# Side-chain swaps in an antibody against a GrpB family protein

The target is a GrpB family protein from Pseudomonadota: MGKHLVAIHHIGSTAVPGLAAKPIIDILLEVITHDSSDITSALCASGYQARGENGMSGRRYYTKGLQGRRTHHVHAFIQGSPDIIRHLAFRDYLRKYPDIRDSYAAVKYAAQRDCRGESNVYCELKNAFVQTHQQRALALYPF

The starting antibody Fv, with heavy (HC) and light (LC) chains each numbered sequentially: VH: QVQLVQSGAEVKKPGASVKVSCKASGYDFALYRMHWVRQAPGQGLEWMGYIAAILVVVKYNEKFKGKATMTSDTSASTAYMELSSLRSDDTAVYYCARAPGVSGGYAYWGQGTTVTVSS VL: DIVMTQSPSTLSASVGDRVTITCKASQSVGKDLAWYQQKPGKAPKLLISDASKLQSGVPSRFSGSGSGTEFTLTISSLQPDDFATYFCQQLYKEPYTFGQGTKLEIK

Modelled complex:
């Protein structure tokens, strides 16, 4: 996987110190191309399942689990994808603003309880929170 | 600032096993590959493989599959390599090494761990 | 596996000499080649990355050139500190193989 892999980033809630999170590690890979079998081969040999785009155009998504539970999510994007900056900007924003980090934890906790097939009210609140603060994070991010 | 400090020299008998450690400091351990390289006495360098801790990916040179097992403990910023069923030709210095980025030449090396297998 | 062949295996030279060490790959490795210096009892030290990129803190008398299958390491004016063994390594394709080494000795 060496020559086609540009960078490995820890993203998502587990990448933010002090943020309550599910025990699922989200990883962002910057790649040169999705056409290399090296990255997929190395991940799959180590227990990942390739999920294709999985609802997000331009992504390659991989999941790993243990005993029926997800443990890792890998999101691969081609270098220069705006999705890379969006994820990194949001992570760095939550690292920088503890009050917003703690508000996000509260919204995620409420959404987790409600989204077990019942109401989507807290899932919608979580999505609105992410949309608002992701726009702010992008506006503040040094390119 | 980046430092790789390896465990001390080991003397083992044939058939035993040994676990070499490599403690990293000065960087985020999980986001970089840790490579292992061996050097038999008076011989050249051999690439053994790497571990990419956050991805939970291990890649072996086929020559060392079944002989070497690479693991890590991210909370301790430490990589491990275990050698099993030791033979006299496993006598070597074992290095951990890291490139400055995700790939490239190894700018950072541990001091080496001498493993001696003798009867 | 990509075989890396260094020549010469041993080189005798005097302080002030210009020396050249060659590394040949059994197939193209582009510019994915590194050069290391190793002294007895010490870990290897990276001198050159990407065939020609001098590492920070390495004296400018060291230079690297080449691409594809043939590469050279040149020391323009040999110093006492330069007597060591030199290795090339390809970083193009796993396994990331090293050359067998070139021992540079004082004449």
């Amino acid at each position: 996987m060496g020559k086609h892999l540009v960078a490995i980033h820890h993203i998502g809630s587990t990448a933010v110190p002090g943020l309550a999170a599910k025990p699922i590690i989200d990883i962002l890979l910057e790649v040169i191309t999705h056409d290399s079998s090296d990255i997929t081969s190395a991940l799959c040999a180590s227990g990942y399942q390739a999920r294709g785009e999985n609802g997000m155009s331009g992504r390659r998504y991989y999941t790993k689990g243990l005993q029926g539970r997800r443990t890792h999510h890998v999101h691969a994007f081609i270098q220069g994808s705006p999705d890379i900056i969006r994820h990194l900007a949001f992570r760095d924003y939550l690292r920088k603003y503890p009050d917003i980090r703690d508000s996000y934890a509260a919204v995620k906790y409420a959404a987790q309880r409600d989204c077990r097939g019942e109401s989507n009210v807290y899932c919608e609140l979580k999505n609105a929170f992410v949309q608002t603060h992701q726009q702010r994070a992008l506006a503040l991010y040094p390119f | 600032q980046v430092q790789l400090v390896q465990s001390g020299a080991e003397v083992k008998k044939p058939g035993a096993s040994v676990k070499v450690s490599c403690k990293a400091s000065g960087y985020d351990f999980a986001l970089y590959r840790m490579h292992w390289v061996r050097q038999a006495p008076g011989q050249g360098l051999e690439w053994m493989g790497y571990i990419a801790a956050i991805l939970v990916v291990v890649k072996y040179n086929e020559k060392f599959k079944g002989k070497a097992t690479m693991t890590s403990d991210t909370s301790a910023s430490t990589a491990y390599m275990e050698l099993s069923s030791l033979r006299s030709d496993d006598t070597a210095v074992y290095y951990c090494a890291r490139a400055p980025g995700v790939s490239g030449g190894y700018a950072y090396w541990g001091q080496g761990t001498t493993v001696t297998v003798s009867s | 596996d990509i075989v890396m062949t260094q020549s010469p295996s041993t080189l005798s030279a005097s302080v002030g000499d210009r020396v050249t060490i060659t590394c040949k790959a059994s197939q193209s490795v582009g510019k994915d080649l590194a050069w290391y210096q190793q002294k007895p009892g010490k870990a290897p030290k990276l001198l050159i990355s990407d065939a020609s990129k001098l590492q920070s803190g390495v004296p400018s008398r060291f230079s690297g050139s080449g691409s594809g299958t043939e590469f050279t390491l040149t020391i323009s004016s040999l110093q006492p500190d330069d007597f060591a063994t030199y290795f090339c390594q390809q970083l193009y394709k796993e396994p990331y193989t090293f050359g067998q080494g070139t021992k540079l000795e004082i004449k």

All structures and outcomes here are computed predictions of the binding interface, not measurements.

## 1. LC Y92D

Problem: What happens when aspartate replaces a tyrosine in CDR-L3?

Solution: The modelled interaction gets much stronger. The tyrosine only rests against target K3, whereas aspartate keeps that contact and adds a salt bridge. A negative charge appears to suit this lysine better than an aromatic ring does. This mutant becomes the parent.

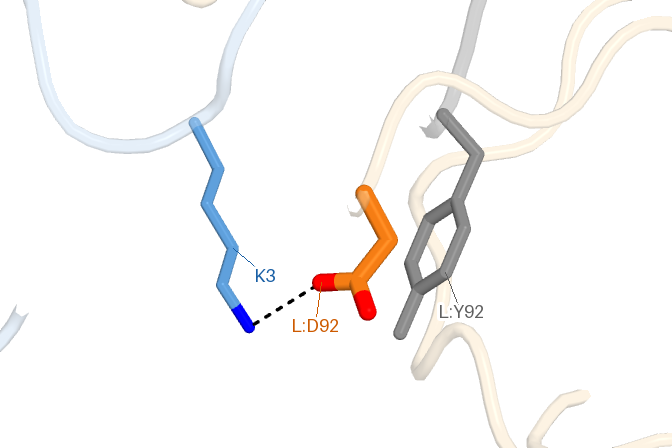
LC Y92D beside target K3, with the old side chain gray, the new one orange and the target blue. Throughout, dashed lines are the polar contacts of just the one model drawn; the text counts only contacts that most of the models share.

## 2. LC D32I

Problem: How does isoleucine fare in place of an aspartate in CDR-L1?

Solution: The modelled interface deteriorates sharply. In the parent, LC D32 also forms a salt bridge with target K3. Isoleucine, which has no charge to offer, finds no lasting contact, and the antibody shifts on the target. The parent stays.

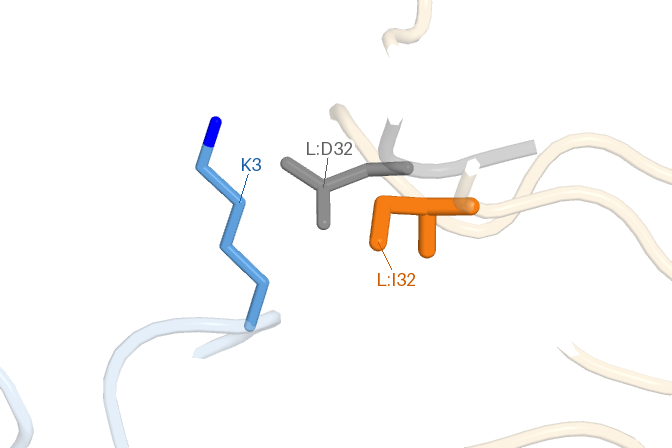
LC D32I beside target K3.

## 3. HC V102Y

Problem: What does exchanging valine for tyrosine do in CDR-H3?

Solution: The modelled interaction is essentially unchanged. Valine lies against target L5 and V6. Tyrosine extends the contact to target A7 and I8 and hydrogen-bonds to the latter's backbone. Why these additions bring no gain is unclear, and valine is retained.

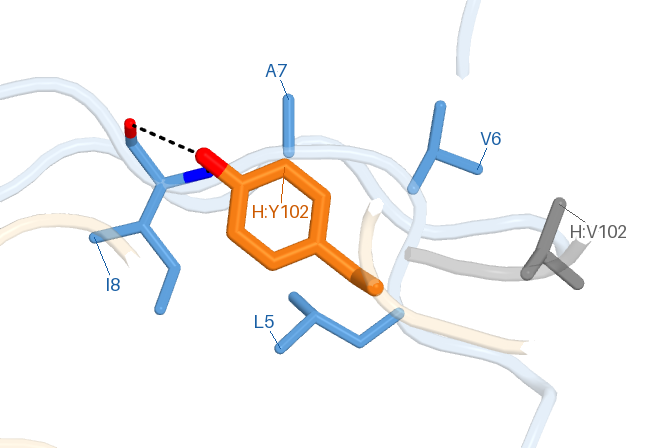
HC V102Y near target L5, V6, A7 and I8, with the parent overlaid on the new pose.

## 4. HC S103F

Problem: What if the neighboring CDR-H3 serine becomes phenylalanine?

Solution: This swap is expected to help. Serine has no consistent partner, while phenylalanine reaches target G2 and K3. The longer side chain probably lets this position engage the target's N-terminal loop. The swap is carried forward.

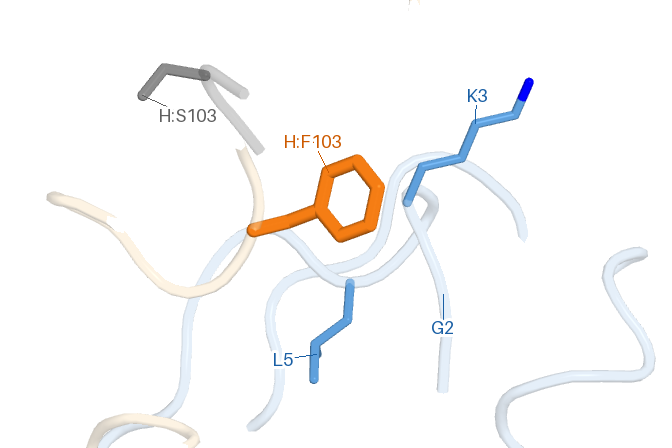
HC S103F near target G2, K3 and L5, with the parent overlaid on the new pose.

## 5. HC L31Y + LC D92L

Problem: How do tyrosine in CDR-H1 and leucine in CDR-L3 perform together?

Solution: The pair is expected to hurt badly. In the parent, HC L31 touches target H9 and LC D92 pairs with target K3. The mutant cannot be placed reliably on the target, so its contacts are unknown. Losing the salt bridge is a plausible cause, though this mutant cannot separate the swaps. Neither is kept.

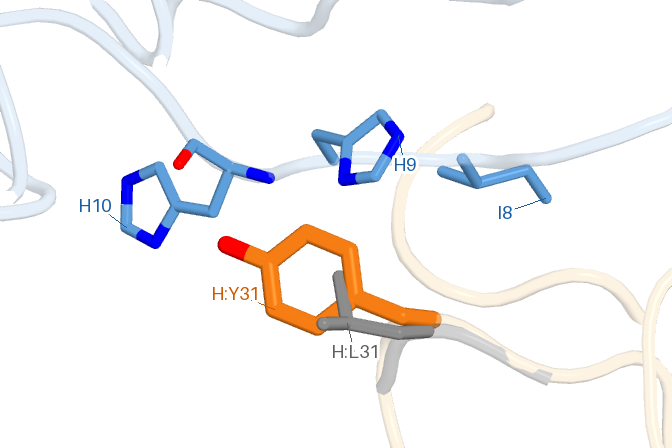
HC L31Y near target I8, H9 and H10, with the mutant overlaid on the parent's pose.

## 6. LC D92Q

Problem: What follows when the CDR-L3 aspartate becomes glutamine?

Solution: The modelled interaction gets weaker. Glutamine is polar but neutral, and the salt bridge to target K3 gives way to a glancing touch. New contacts from HC R33 to target M1 and from HC V56 to target H72 do not compensate. The charge itself seems to matter, and aspartate stays.

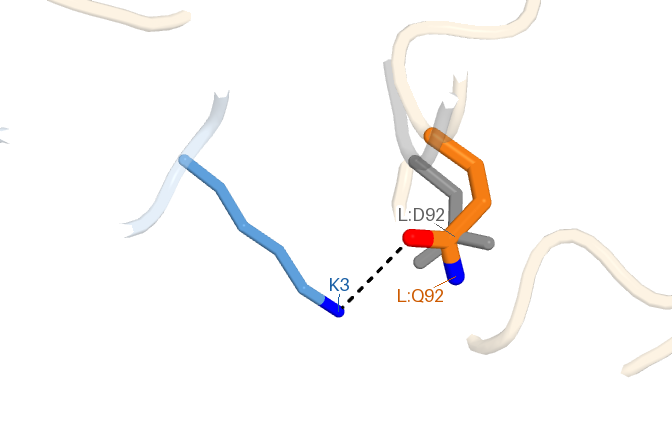
LC D92Q beside target K3.

## 7. HC L31Y

Problem: What does the CDR-H1 tyrosine do on its own?

Solution: The modelled interface deteriorates. Leucine contacts target H9, whereas tyrosine sits against target H10. HC R33 gains a hydrogen bond to the target M1 backbone, but HC I54 loses touch with target I25. The ring may disturb the packing of nearby CDR-H2, and the parent keeps its leucine.

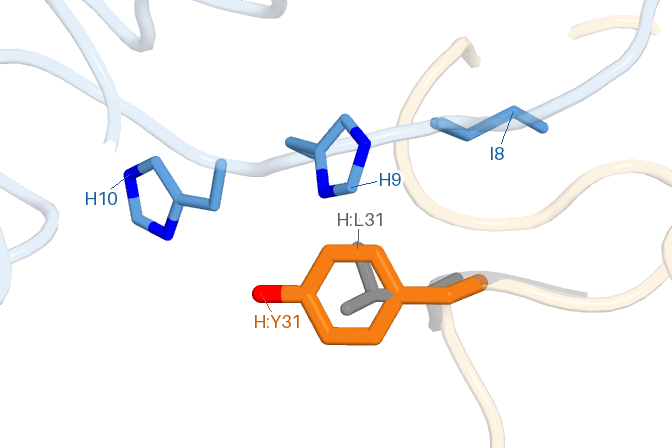
HC L31Y near target I8, H9 and H10.

## 8. HC L55F

Problem: How does phenylalanine compare with leucine in CDR-H2?

Solution: The modelled interaction becomes far weaker. Leucine nestles among target M1, I27 and L29, with a backbone hydrogen bond to target Y48. With phenylalanine, no dependable binding arrangement emerges. Both side chains are hydrophobic, which suggests that size or shape matters here. The swap is dropped.

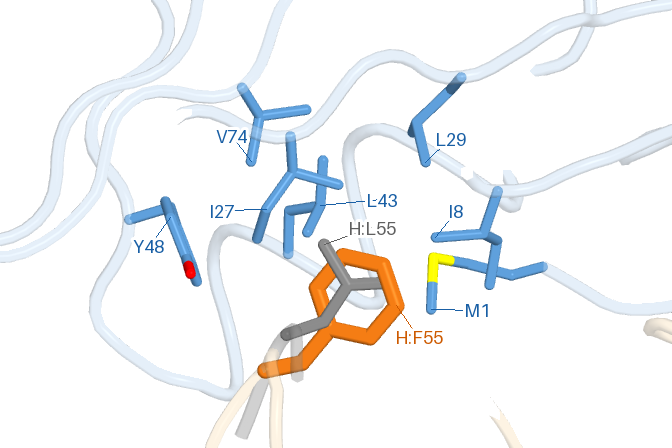
HC L55F among target residues including M1, I27, L29 and Y48.

## 9. HC R33V + HC I54F + HC V57S

Problem: What comes of valine in CDR-H1 combined with phenylalanine and serine in CDR-H2?

Solution: These swaps are expected to hurt severely. In the parent, HC R33 grazes target M1 and G2, HC I54 lies against target H10, I25 and I27, and HC V57 meets target M1. The mutant's position is too uncertain to interpret. Crowding by the ring or lost hydrophobic contact could contribute, but no single swap can be blamed. The parent stands.

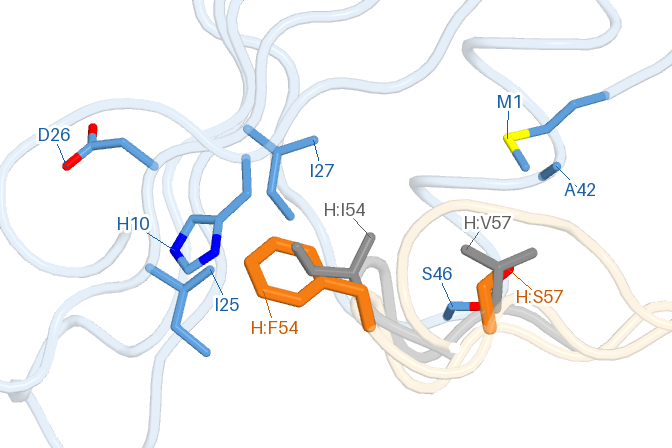
HC I54F + HC V57S near target M1, H10, I25, I27 and S46, with the mutant overlaid on the parent's pose.

## 10. HC L55Q

Problem: What if the CDR-H2 leucine becomes glutamine?

Solution: The modelled interface deteriorates greatly. Leucine's fit against target M1, I27 and L29 gives way to a complex that cannot be predicted with confidence. Glutamine is similar in size, but its polar amide is probably costly to bury among nonpolar side chains. Leucine remains.

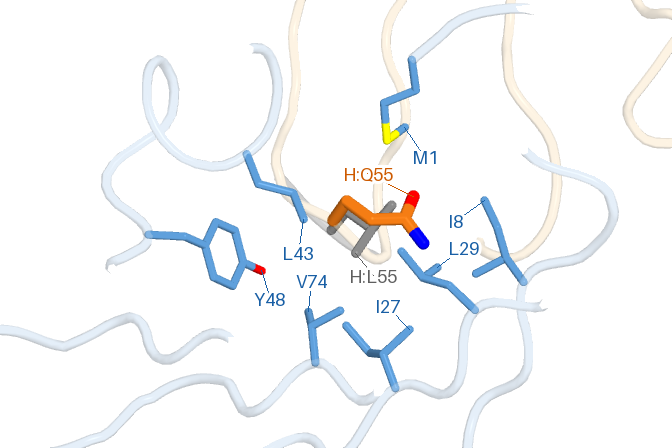
HC L55Q near target M1, I27, L29 and Y48, with the mutant overlaid on the parent's pose.

## 11. HC A52I + HC V56E

Problem: How does CDR-H2 respond to a larger hydrophobic residue and a new negative charge?

Solution: The modelled interface improves. At HC 52, alanine only brushes target M1, while isoleucine settles against target I8. At HC 56, valine skims target S46, K64 and H72, while glutamate forms a salt bridge with that lysine and leans on the histidine.

Nearby, HC I54 gains a backbone hydrogen bond to target H72 and HC R33 closes on target M1, although HC L55 loses target L29. Each swap looks well matched to its partner, but their shares are unknown. Both enter the parent.

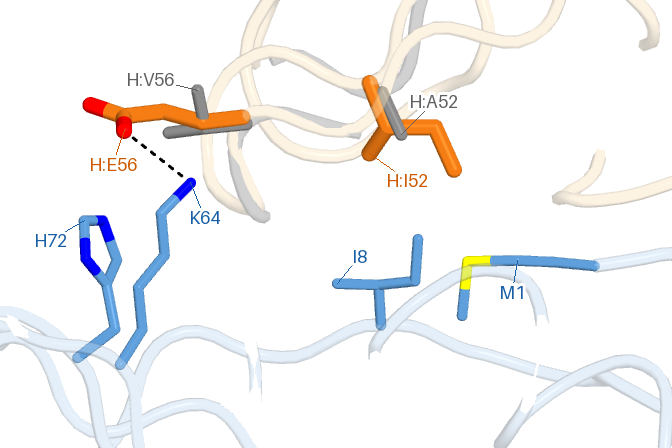
HC A52I + HC V56E with target M1, I8, K64 and H72.

## 12. HC I54Q

Problem: What is the effect of glutamine at this CDR-H2 isoleucine position?

Solution: The modelled interaction gets much weaker. Glutamine retains the contacts with target I25 and I27 and the backbone hydrogen bond to target H72, but loses target H10. Elsewhere, HC L55 regains target L29 and HC V57 reaches target S46, while HC R33 loses its packing against target M1. With so much contact preserved, the likely trouble is a polar amide pressed against hydrophobic strand residues. The parent is unchanged.

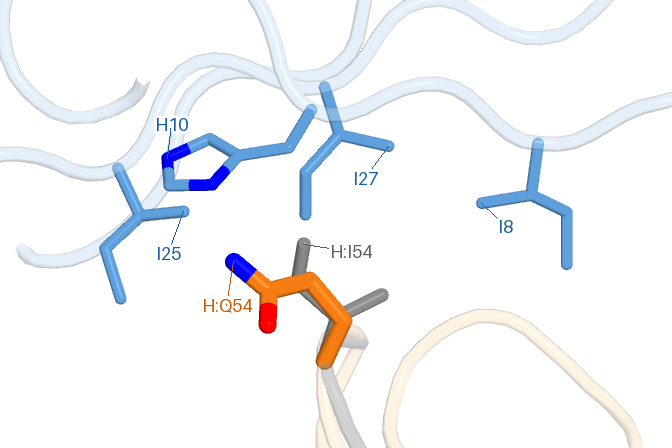
HC I54Q with target I8, H10, I25 and I27.

## 13. HC L55W

Problem: How does tryptophan fare in place of the CDR-H2 leucine?

Solution: It is expected to hurt a great deal. The parent's leucine contacts target M1 and I27 and makes a backbone hydrogen bond to target Y48, but the mutant has no trustworthy placement. Taken with phenylalanine and glutamine, this points to a site suited to a medium-sized aliphatic side chain. Leucine stays again.

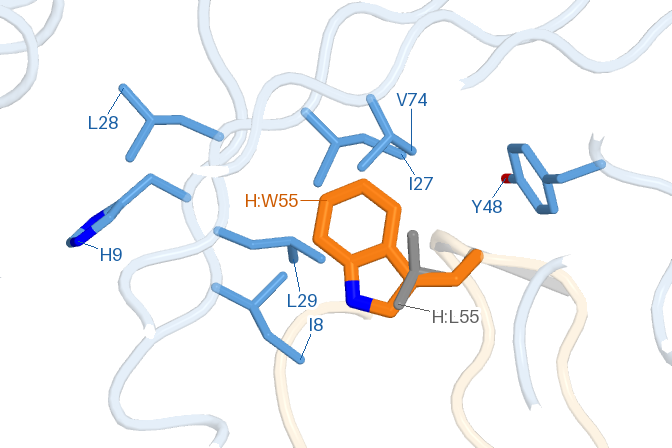
HC L55W near target I8, I27, L29, Y48 and V74, with the mutant overlaid on the parent's pose.

## 14. HC R33A + HC F103N + LC G30E

Problem: What do alanine in CDR-H1, asparagine in CDR-H3 and glutamate in CDR-L1 do together?

Solution: The modelled interaction gets stronger. Alanine gives up arginine's contact with target M1 and its hydrogen bond to the target G2 backbone. Asparagine loses phenylalanine's contact with target G2, but stays against target K3 and hydrogen-bonds to the target L5 backbone. Glutamate forms a salt bridge with target K3, where glycine had no stable contact.

In addition, HC Y50 meets target M1, LC E94 hydrogen-bonds to that residue's backbone, and HC L55 recovers target L29. A more negative surface facing the target's N-terminus may explain the gain, though no swap is tested alone. All three are carried forward.

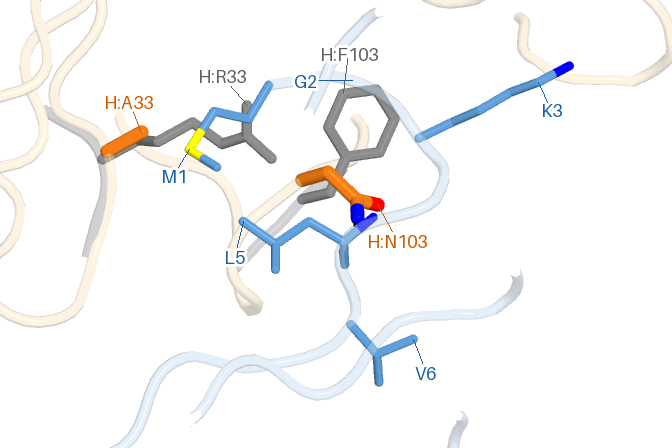
HC R33A + HC F103N with target M1, G2, K3, L5 and V6.

## 15. HC I54V + HC V57A

Problem: What happens when two hydrophobic CDR-H2 side chains are shortened?

Solution: The modelled interface deteriorates. At HC 54, valine keeps target I27 but loses target H10 and I25, along with the backbone hydrogen bond to target H72. At HC 57, alanine hardly reaches target M1 and S46, which valine contacted. HC L55 trades target L29 for L43, and HC E56 gains a backbone hydrogen bond to target K64. Looser packing from either swap or both probably outweighs these gains, and neither is kept.

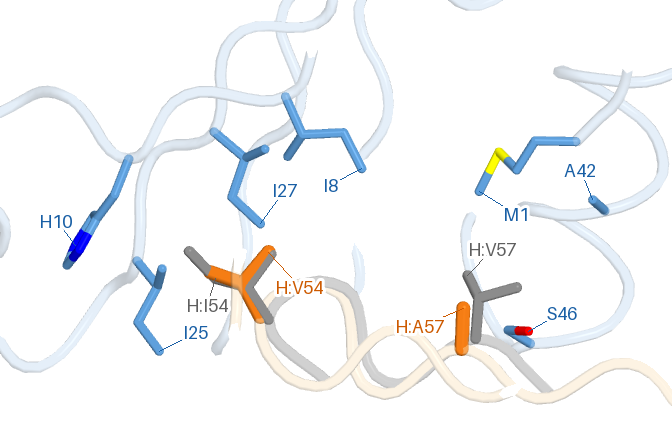
HC I54V + HC V57A near target M1, H10, I25, I27 and S46.

## What this target wants from a binder

The best design is mutant 14, whose modelled interaction is much stronger than the starting antibody's and whose interface is confidently predicted. It carries HC R33A + HC A52I + HC V56E + HC S103N + LC G30E + LC Y92D.

Its sequence: VH: QVQLVQSGAEVKKPGASVKVSCKASGYDFALYAMHWVRQAPGQGLEWMGYIIAILEVVKYNEKFKGKATMTSDTSASTAYMELSSLRSDDTAVYYCARAPGVNGGYAYWGQGTTVTVSS VL: DIVMTQSPSTLSASVGDRVTITCKASQSVEKDLAWYQQKPGKAPKLLISDASKLQSGVPSRFSGSGSGTEFTLTISSLQPDDFATYFCQQLDKEPYTFGQGTKLEIK

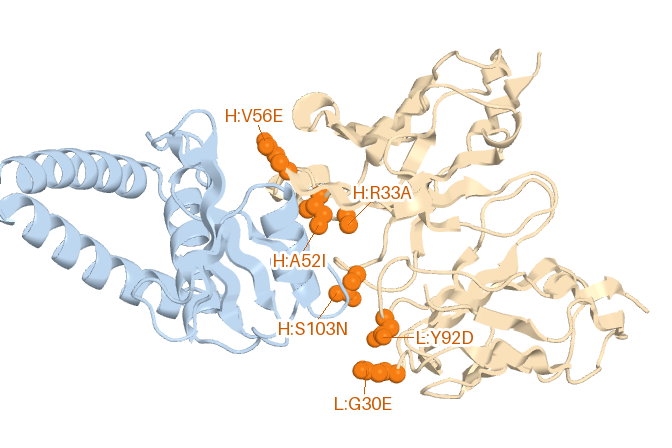
The final complex, with the target pale blue, the antibody pale orange and side chains that differ from the start as orange spheres.

The predictions favor acidic side chains facing the target's lysines. LC E30, LC D32 and LC D92 gather around target K3, while HC E56 pairs with target K64. The evidence is clearest at LC 32 and LC 92, where single swaps isolate the effect.

They also favor medium-sized aliphatic residues in CDR-H2, above all HC I54 against target H10, I25 and I27, and HC L55 against target M1, I27 and L29. HC I52 and HC V57 extend this patch. Along the target's N-terminal stretch, HC V102 is enough to cover L5 through I8, while the polar HC Y50, HC N103 and LC E94 hydrogen-bond to the target backbone.

The models argue against neutralizing LC 32 or LC 92, placing glutamine at HC 54 or HC 55, and putting a bulky ring at HC 55 or tyrosine at HC 31. Shortening HC 54 and HC 57 together is also disfavored. Overall, matching charge and shape appears to count for more than simply touching more of the target.